The target is a NUDIX hydrolase from Dickeya.

Target sequence: MIRCACLVHYLNNQLLVVKPRNKNVWYLPGGKIDDGENIRSALIRELQEELNIQLREEDITYLRSVIGPSHDYFDDTLLHCFTTTAASLDIQPNNEIEQARYIAYGDVEVAPLVSTFIR

Starting minibinder sequence: DEEEELERAAFRRFVRAMGFDDDDLEDGYEIFEESLDVIKLFEDDDGEAFISFDDEEDFERLEERFSELLQ

Folding the sequences together gives this model.
Amino acid sequence: MIRCACLVHYLNNQLLVVKPRNKNVWYLPGGKIDDGENIRSALIRELQEELNIQLREEDITYLRSVIGPSHDYFDDTLLHCFTTTAASLDIQPNNEIEQARYIAYGDVEVAPLVSTFIR
Amino acid sequence: DEEEELERAAFRRFVRAMGFDDDDLEDGYEIFEESLDVIKLFEDDDGEAFISFDDEEDFERLEERFSELLQ
């Protein structure tokens, strides 16, 4: 099982997603939680690494946890999802992220768990 | 019953996600079923079962109950 923390952030009713290099589908910003790592710390770390976003624990709010199929793996994914109270984000994708976009339903192909946040 | 089929599929997914062995699924199913008031289940267009928890404490409590079952 793959344990991840992710951000669910909407701007103008569009969902923030990222496309990793060498992948054909889009994901929520975030990533795997290291063994023994606090879930919120993992999200904050991944947002800085992927998008150069600096949030603190008080800037994020638990939304829900979802278990479902992984796009690229046999194992299922457990996704801990958070929102942010930040009014806007200064998004600067790093080397491993090809692009970050706000999308409407159907704009791009998303991983199975991302589809639960956009319709 | 389509509702029971979704519950069973979701339970299997939950058990695997928690790292438990498929061999002891029936003992855990009663705990899972008792917890359905705090779990949301749905199915995507491909028929895959998804499990959602809206409360962080409810997720942690259920995970803890399953861990105790296997000790």
């Amino acid at each position: 099982m793959i344990r991840c923390a992710c951000l669910v952030h909407y701007l103008n009713n569009q969902l923030l997603v990222v496309k990793p290099r060498n992948k054909n589908v889009w994901y929520l910003p975030g990533g795997k939680i290291d063994d023994g790592e606090n879930i919120r710390s993992a999200l904050i770390r991944e947002l800085q690494e992927e998008l150069n976003i600096q949030l603190r624990e008080e800037d994020i709010t638990y939304l829900r946890s979802v278990i479902g199929p992984s796009h690229d793996y046999f194992d299922d994914t457990l996704l801990h999802c958070f929102t942010t109270t930040a009014a806007s984000l200064d998004i600067q994708p790093n080397n491993e992220i090809e692009q970050a976009r706000y999308i409407a339903y159907g704009d791009v192909e998303v991983a199975p768990l991302v589809s639960t946040f956009i319709r | 019953d389509e509702e029971e089929e979704l519950e069973r599929a979701a339970f299997r997914r939950f058990v695997r996600a928690m790292g438990f062995d498929d061999d002891d699924l029936e003992d855990g199913y009663e705990i899972f079923e008792e917890s359905l008031d705090v779990i949301k289940l749905f199915e995507d267009d491909d028929g895959e079962a998804f499990i959602s928890f809206d409360d962080e404490e409810d997720f942690e409590r259920l995970e803890e109950r399953f861990s105790e079952l296997l000790q």

All structures and outcomes here are computed predictions, not measurements.

## Candidate 1: Ala49Ser and Phe50Tyr

The starting design is our baseline. In its second strand, Ala49 grazes the target, while Phe50 rests on target Gly68, Pro69, Pro112, Leu113 and Thr116. Predicted affinity after Ala49Ser and Phe50Tyr turns out about the same, so the baseline stays. Ser49 remains peripheral and Tyr50 keeps all those partners except Pro112, suggesting that the patch accepts another aromatic ring.

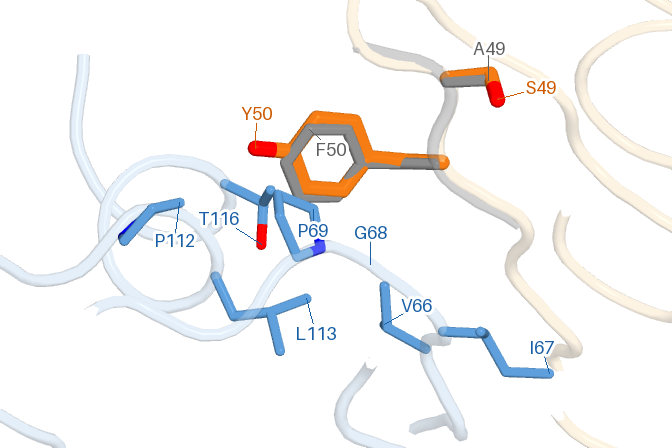
Phe50Tyr and Ala49Ser near target Gly68, Pro69 and Leu113, with old side chains gray, new ones orange and target residues blue. Throughout, dashed lines are the polar contacts of just the one model drawn; the description keeps to bonds found in a majority of the models.

## Candidate 2: Phe42Leu and Phe53Asp

Phe42, in the binder's first strand, touches target Thr116. Phe53, in the second, lies against target Ser65, and its backbone hydrogen-bonds to Ser65 and Tyr62. With both mutations, binding would probably be severely compromised. No reliable bound arrangement emerges, so contacts cannot tell us why.

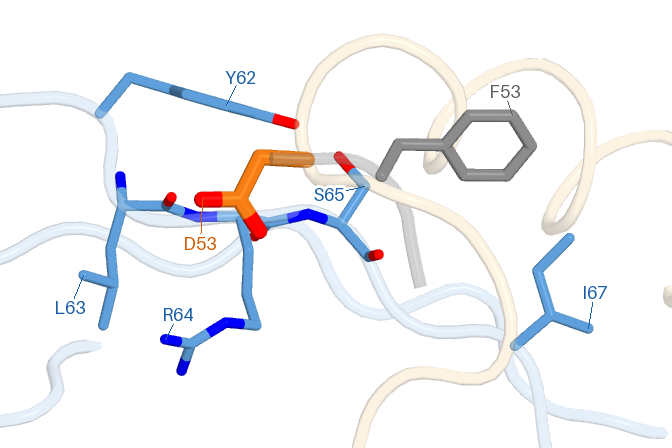
Phe53Asp laid onto the baseline pose, beside target Tyr62, Arg64 and Ser65.

## Candidate 3: Phe50Trp and Phe53Ile

These mutations replace the second strand's rings, which sit on the target's Pro69 patch and Ser65 respectively. The computed verdict is neutral, and neither is kept. Trp50 trades target Pro112 and Thr116 for Val66 and Ile67, while Ile53 preserves the backbone hydrogen bonds. Position 53 apparently can do without a ring.

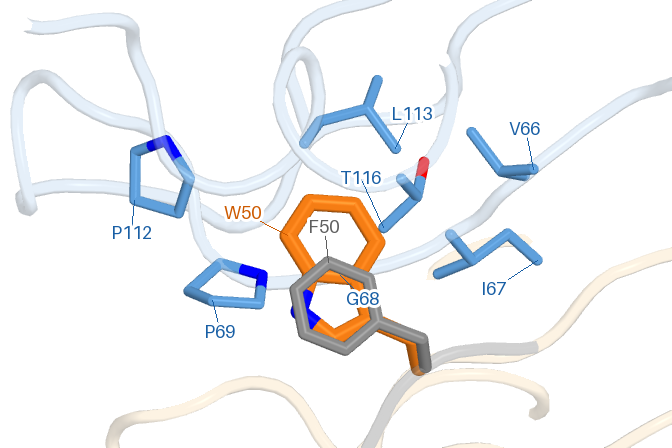
Phe50Trp beside target Val66, Ile67, Pro69 and Leu113.

## Candidate 4: Phe50Tyr and Phe53Asp

The same rings, over target Pro69 and Ser65, now become tyrosine and aspartate. Predicted affinity comes out far lower. Tyr50 still covers its patch and Asp53 keeps the backbone bonds, but other contacts go, including the salt bridge from binder Asp54 to target Arg64. Since Tyr50 is tolerated in candidate 1, suspicion falls on aspartate, which is charged and a poor strand former.

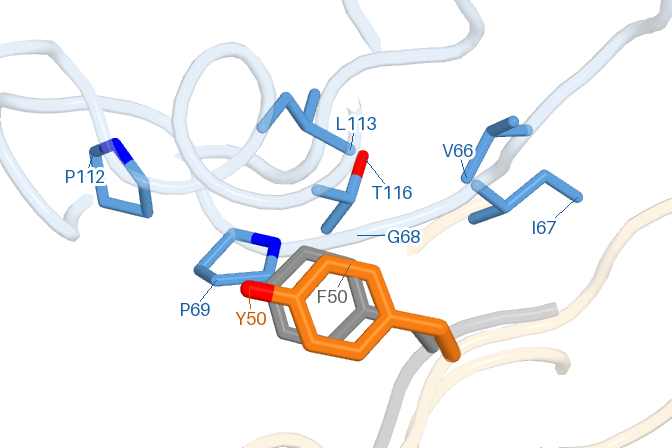
Phe50Tyr beside target Val66, Pro69, Leu113 and Thr116.

## Candidate 5: Phe42Leu and Phe53Arg

Leucine replaces the ring on target Thr116, and arginine the ring on target Ser65. We would expect binding to suffer greatly. The model finds no trustworthy placement for the binder. Position 53 may dislike either charge, though Phe42Leu could share the blame.

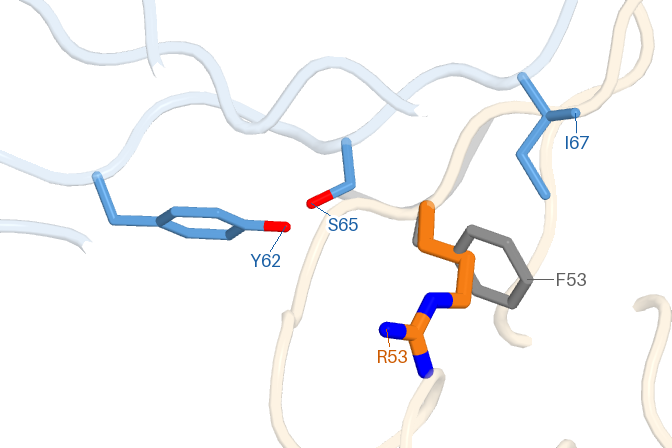
Phe53Arg with target Tyr62, Ser65 and Ile67.

## Candidate 6: Ala17Leu and Ile51Met

Ala17, in the binder's first helix, touches target Met1 and Ile67. Ile51, in the second strand, meets that same Ile67 through packing and backbone pairing. The prediction is neutral, leaving the baseline in place. Leu17 additionally reaches target Leu78 and Met51 keeps the old contacts, so extra hydrophobic reach seems insufficient by itself.

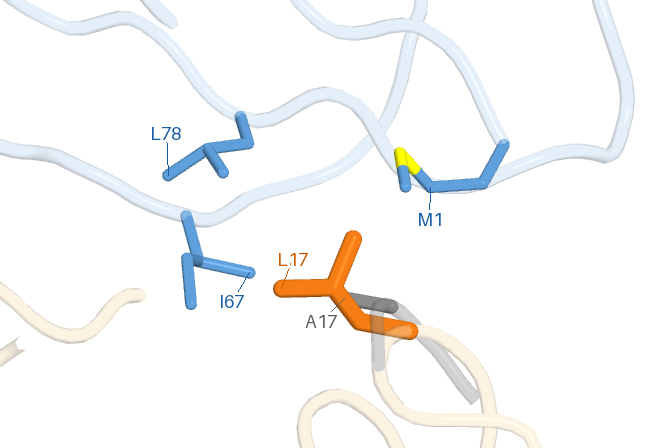
Ala17Leu among target Met1, Ile67 and Leu78.

## Candidate 7: Asp1Ser and Ala17Val

The binder's terminal Asp1 has no lasting target contact, and Ala17 sits against target Met1 and Ile67. Modelled affinity turns out higher, and this pair enters the baseline. Ser1 stays free, while Val17 leaves Met1 and nestles among target Ile67, Asp76 and Leu78. Binder Arg16 also packs against Asp76, and binder Asp46 hydrogen-bonds to target Tyr73. Compact, branched valine may fit better than alanine or leucine, although its effect is not separated from that of Ser1.

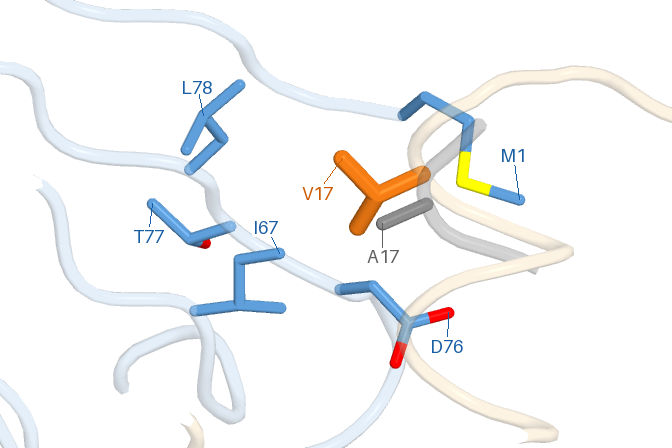
Ala17Val among target Met1, Ile67, Asp76 and Leu78.

## Candidate 8: Arg16Asp and Phe42Tyr

Arg16, in the first helix, forms a salt bridge with target Asp76, and Phe42 touches target Thr116. These mutations would be expected to weaken binding, and both are dropped. Tyr42 holds its contact, but Asp16 puts a carboxylate beside target Asp75 and Asp76. Repulsion plausibly outweighs its new hydrogen bond to the Asp76 backbone.

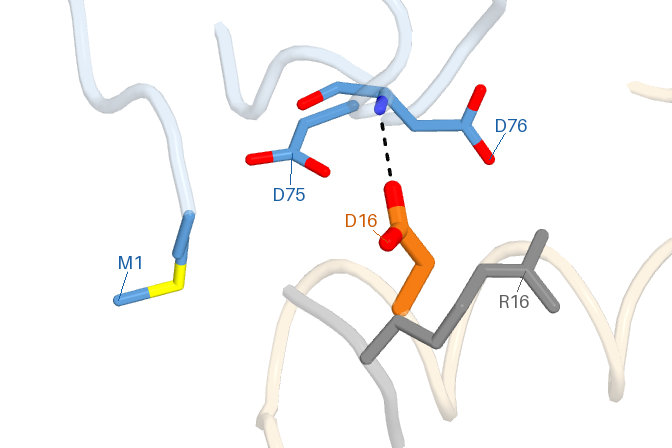
Arg16Asp beside target Asp75 and Asp76.

## Candidate 9: Asp55Ser and Glu56Leu

Binder loop residue Asp55 only brushes target Tyr62. Glu56, in the third helix, leans on that ring and forms a salt bridge with target Arg40. The computed verdict is stabilizing, giving a new baseline. Ser55 stays marginal, while Leu56 gives up the bridge and lies against target Ile39 and Tyr62. Target Arg3 gains bonds to binder Glu63 and the Val17 backbone, although the bridge to target Arg64 is lost. Nonpolar packing may be worth more here than an exposed ion pair.

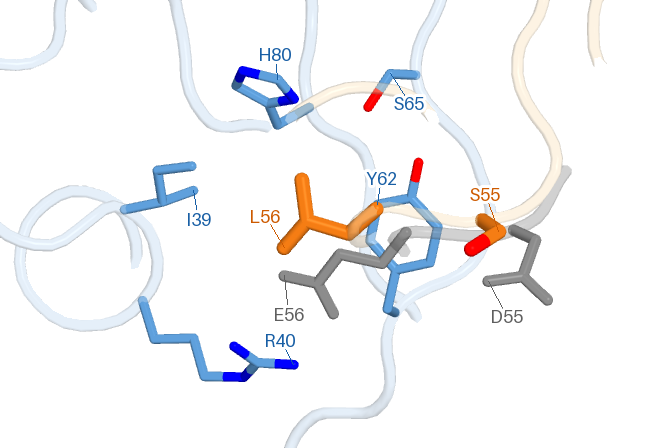
Glu56Leu and Asp55Ser near target Ile39, Arg40 and Tyr62.

## Candidate 10: Leu56Glu and Phe59Leu

In the third helix, Leu56 covers target Ile39 and Tyr62, and Phe59 covers target Leu78 and His80. Predicted affinity falls with this pair. Glu56 regains Arg40 but loses Ile39, and Leu59 merely skims target Ser65 and His80. Thinner packing at either position could account for the decline.

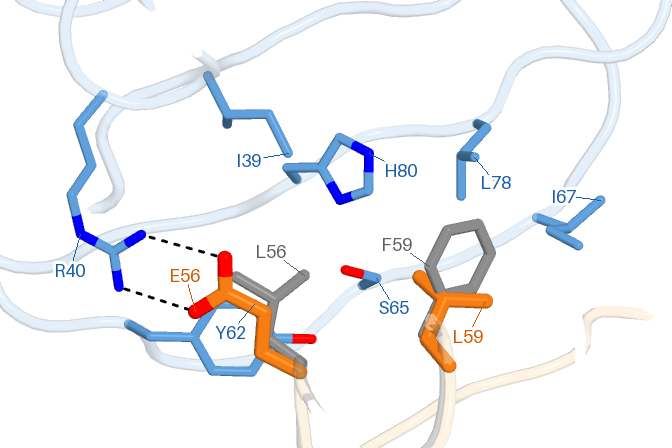
Leu56Glu and Phe59Leu near target Ile39, Arg40, Leu78 and His80.

## Candidate 11: Glu43Met and Leu56Glu

The leucine on target Ile39 and Tyr62 again reverts, now alongside a mutation at Glu43, a first-strand residue with no stable target partner. Binding would probably be compromised. Met43 stays unengaged, and Glu56 again swaps Ile39 for Arg40 as the bonds to target Arg3 disappear. With Phe59 intact this time, the case for a hydrophobic residue at 56 grows stronger.

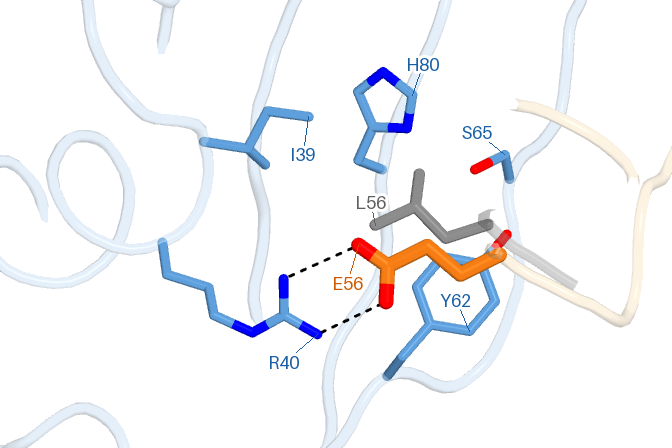
Leu56Glu beside target Ile39, Arg40 and Tyr62.

## Candidate 12: Leu25Asn and Gly28Ala

Neither Leu25, in a binder loop, nor Gly28, in the second helix, has a persistent target contact. The pair is predicted to stabilize binding and joins the baseline. The new residues also stay off the target, so contacts do not explain the gain. Alanine may steady the helix, or asparagine may suit the loop.

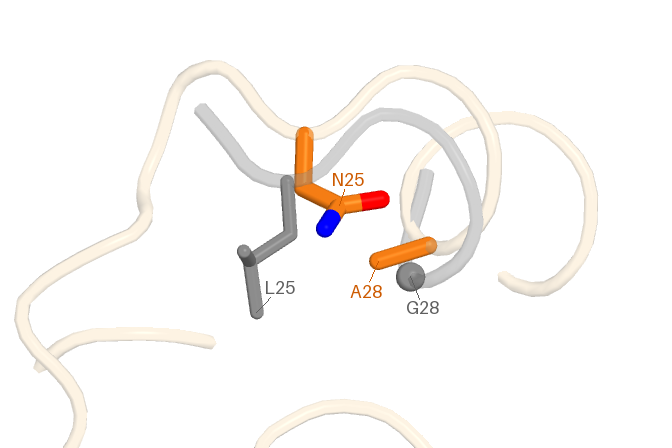
Leu25Asn and Gly28Ala, with no target residue near enough to draw.

## Candidate 13: Phe42Val and Leu56Arg

This candidate alters the ring on target Thr116 and the leucine on target Ile39 and Tyr62. Computed affinity turns out much lower. Val42 no longer holds the target, and Arg56 keeps Tyr62 but loses Ile39 and brings positive charge near target Arg40. Lost packing and repulsion may both contribute.

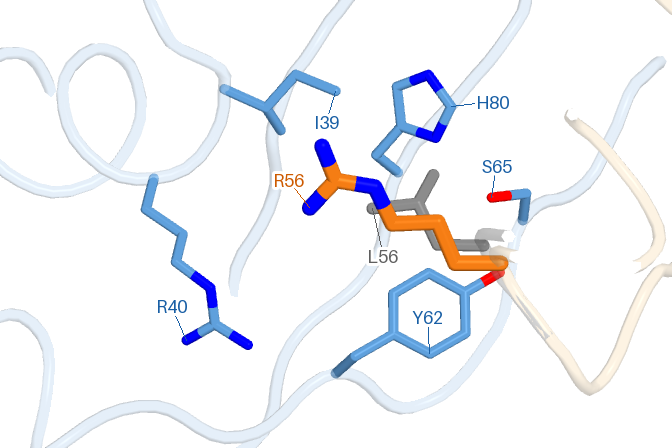
Leu56Arg beside target Ile39, Arg40 and Tyr62.

## Candidate 14: Arg13Val and Phe50Gly

Arg13, in the first helix, runs along target Ile67, Gly68 and Pro69 and forms a salt bridge with Asp76. Binder Phe50 spans the target from Pro69 to the helix bearing Leu113. Binding would be expected to weaken sharply. Val13 and Gly50 scarcely reach the target, so the likely cost is broad loss of packing along with the bridge, and glycine may also loosen the strand.

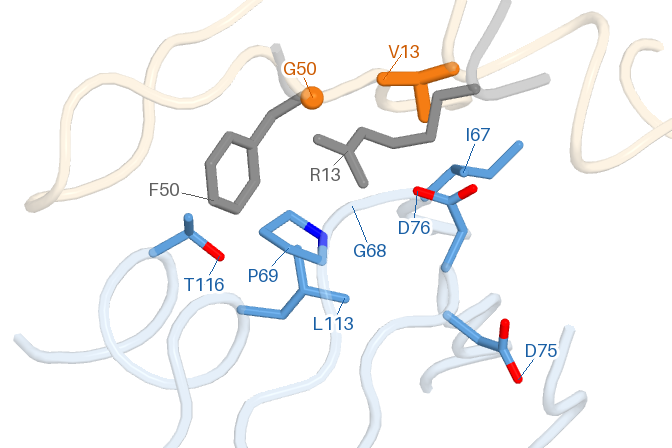
Arg13Val and Phe50Gly near target Ile67, Pro69, Asp76 and Leu113.

## Candidate 15: Arg16His and Leu56Met

Binder Arg16 pairs with target Asp76, while Leu56 rests on target Ile39 and Tyr62. The modelled verdict is neutral, so the baseline holds. His16 hydrogen-bonds to Asp76, and Met56 keeps leucine's partners while adding target His80. Each appears to preserve the chemistry its site prefers.

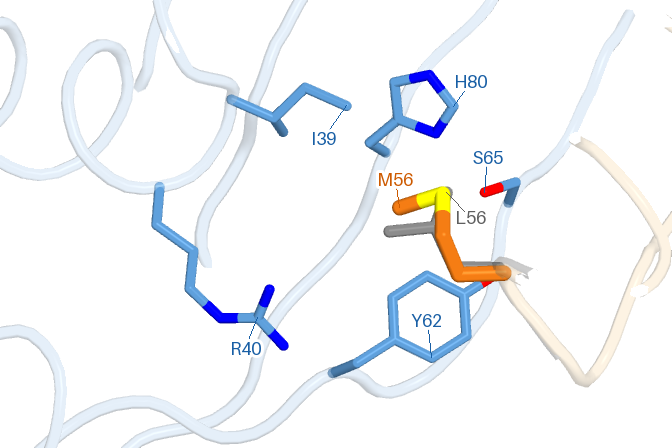
Leu56Met beside target Ile39, Tyr62 and His80.

## Candidate 16: Met18Gln and Glu48Ile

Met18, in the first helix, grazes target Arg3, and Glu48, in the second strand, lies on target Pro69 and Tyr73. Predicted affinity is essentially unchanged, and neither mutation is kept. Gln18 just brushes target Met1, and Ile48 retains glutamate's partners, suggesting that this contact does not depend on charge.

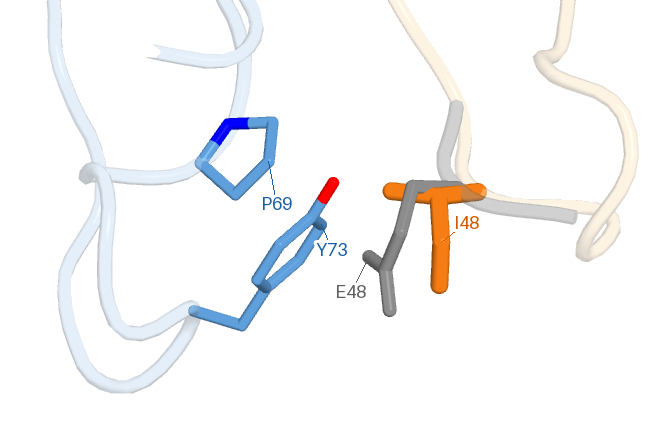
Glu48Ile beside target Pro69 and Tyr73.

## What the predictions favor

The best design is candidate 12, carrying Asp1Ser, Ala17Val, Leu25Asn, Gly28Ala, Asp55Ser and Glu56Leu. It is predicted to bind far better than the start, with a confidently modelled interface.

Final sequence: SEEEELERAAFRRFVRVMGFDDDDNEDAYEIFEESLDVIKLFEDDDGEAFISFDSLEDFERLEERFSELLQ

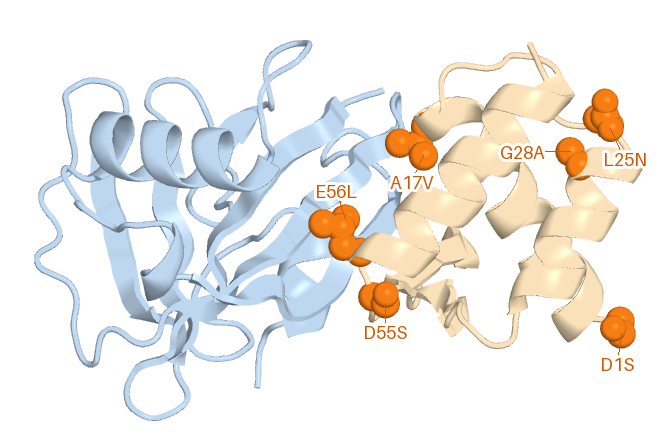
The final complex, with the target pale blue, the binder pale orange and side chains that differ from the start as orange spheres.

The predictions favor a binder strand whose backbone at positions 51 and 53 pairs with target Ile67 and Ser65. Around it they favor an aromatic residue at 50 over target Pro69 and Leu113, a ring at 42 on Thr116, and a hydrophobic strand former at 53.

In the first helix, the preferred arrangement has Arg13 and a hydrogen-bond donor at 16 facing target Asp76, with Val17 against target Ile67 and Leu78. In the third, it has leucine or methionine at 56 on target Ile39 and Tyr62, and Phe59 on target Leu78 and His80. Positions away from the interface can matter too.

Because the mutations come in pairs, these individual preferences remain inferences. With that caution, the predictions argue against charge at 53 or 56, an acid at 16, and smaller side chains at 13, 42, 50 or 59.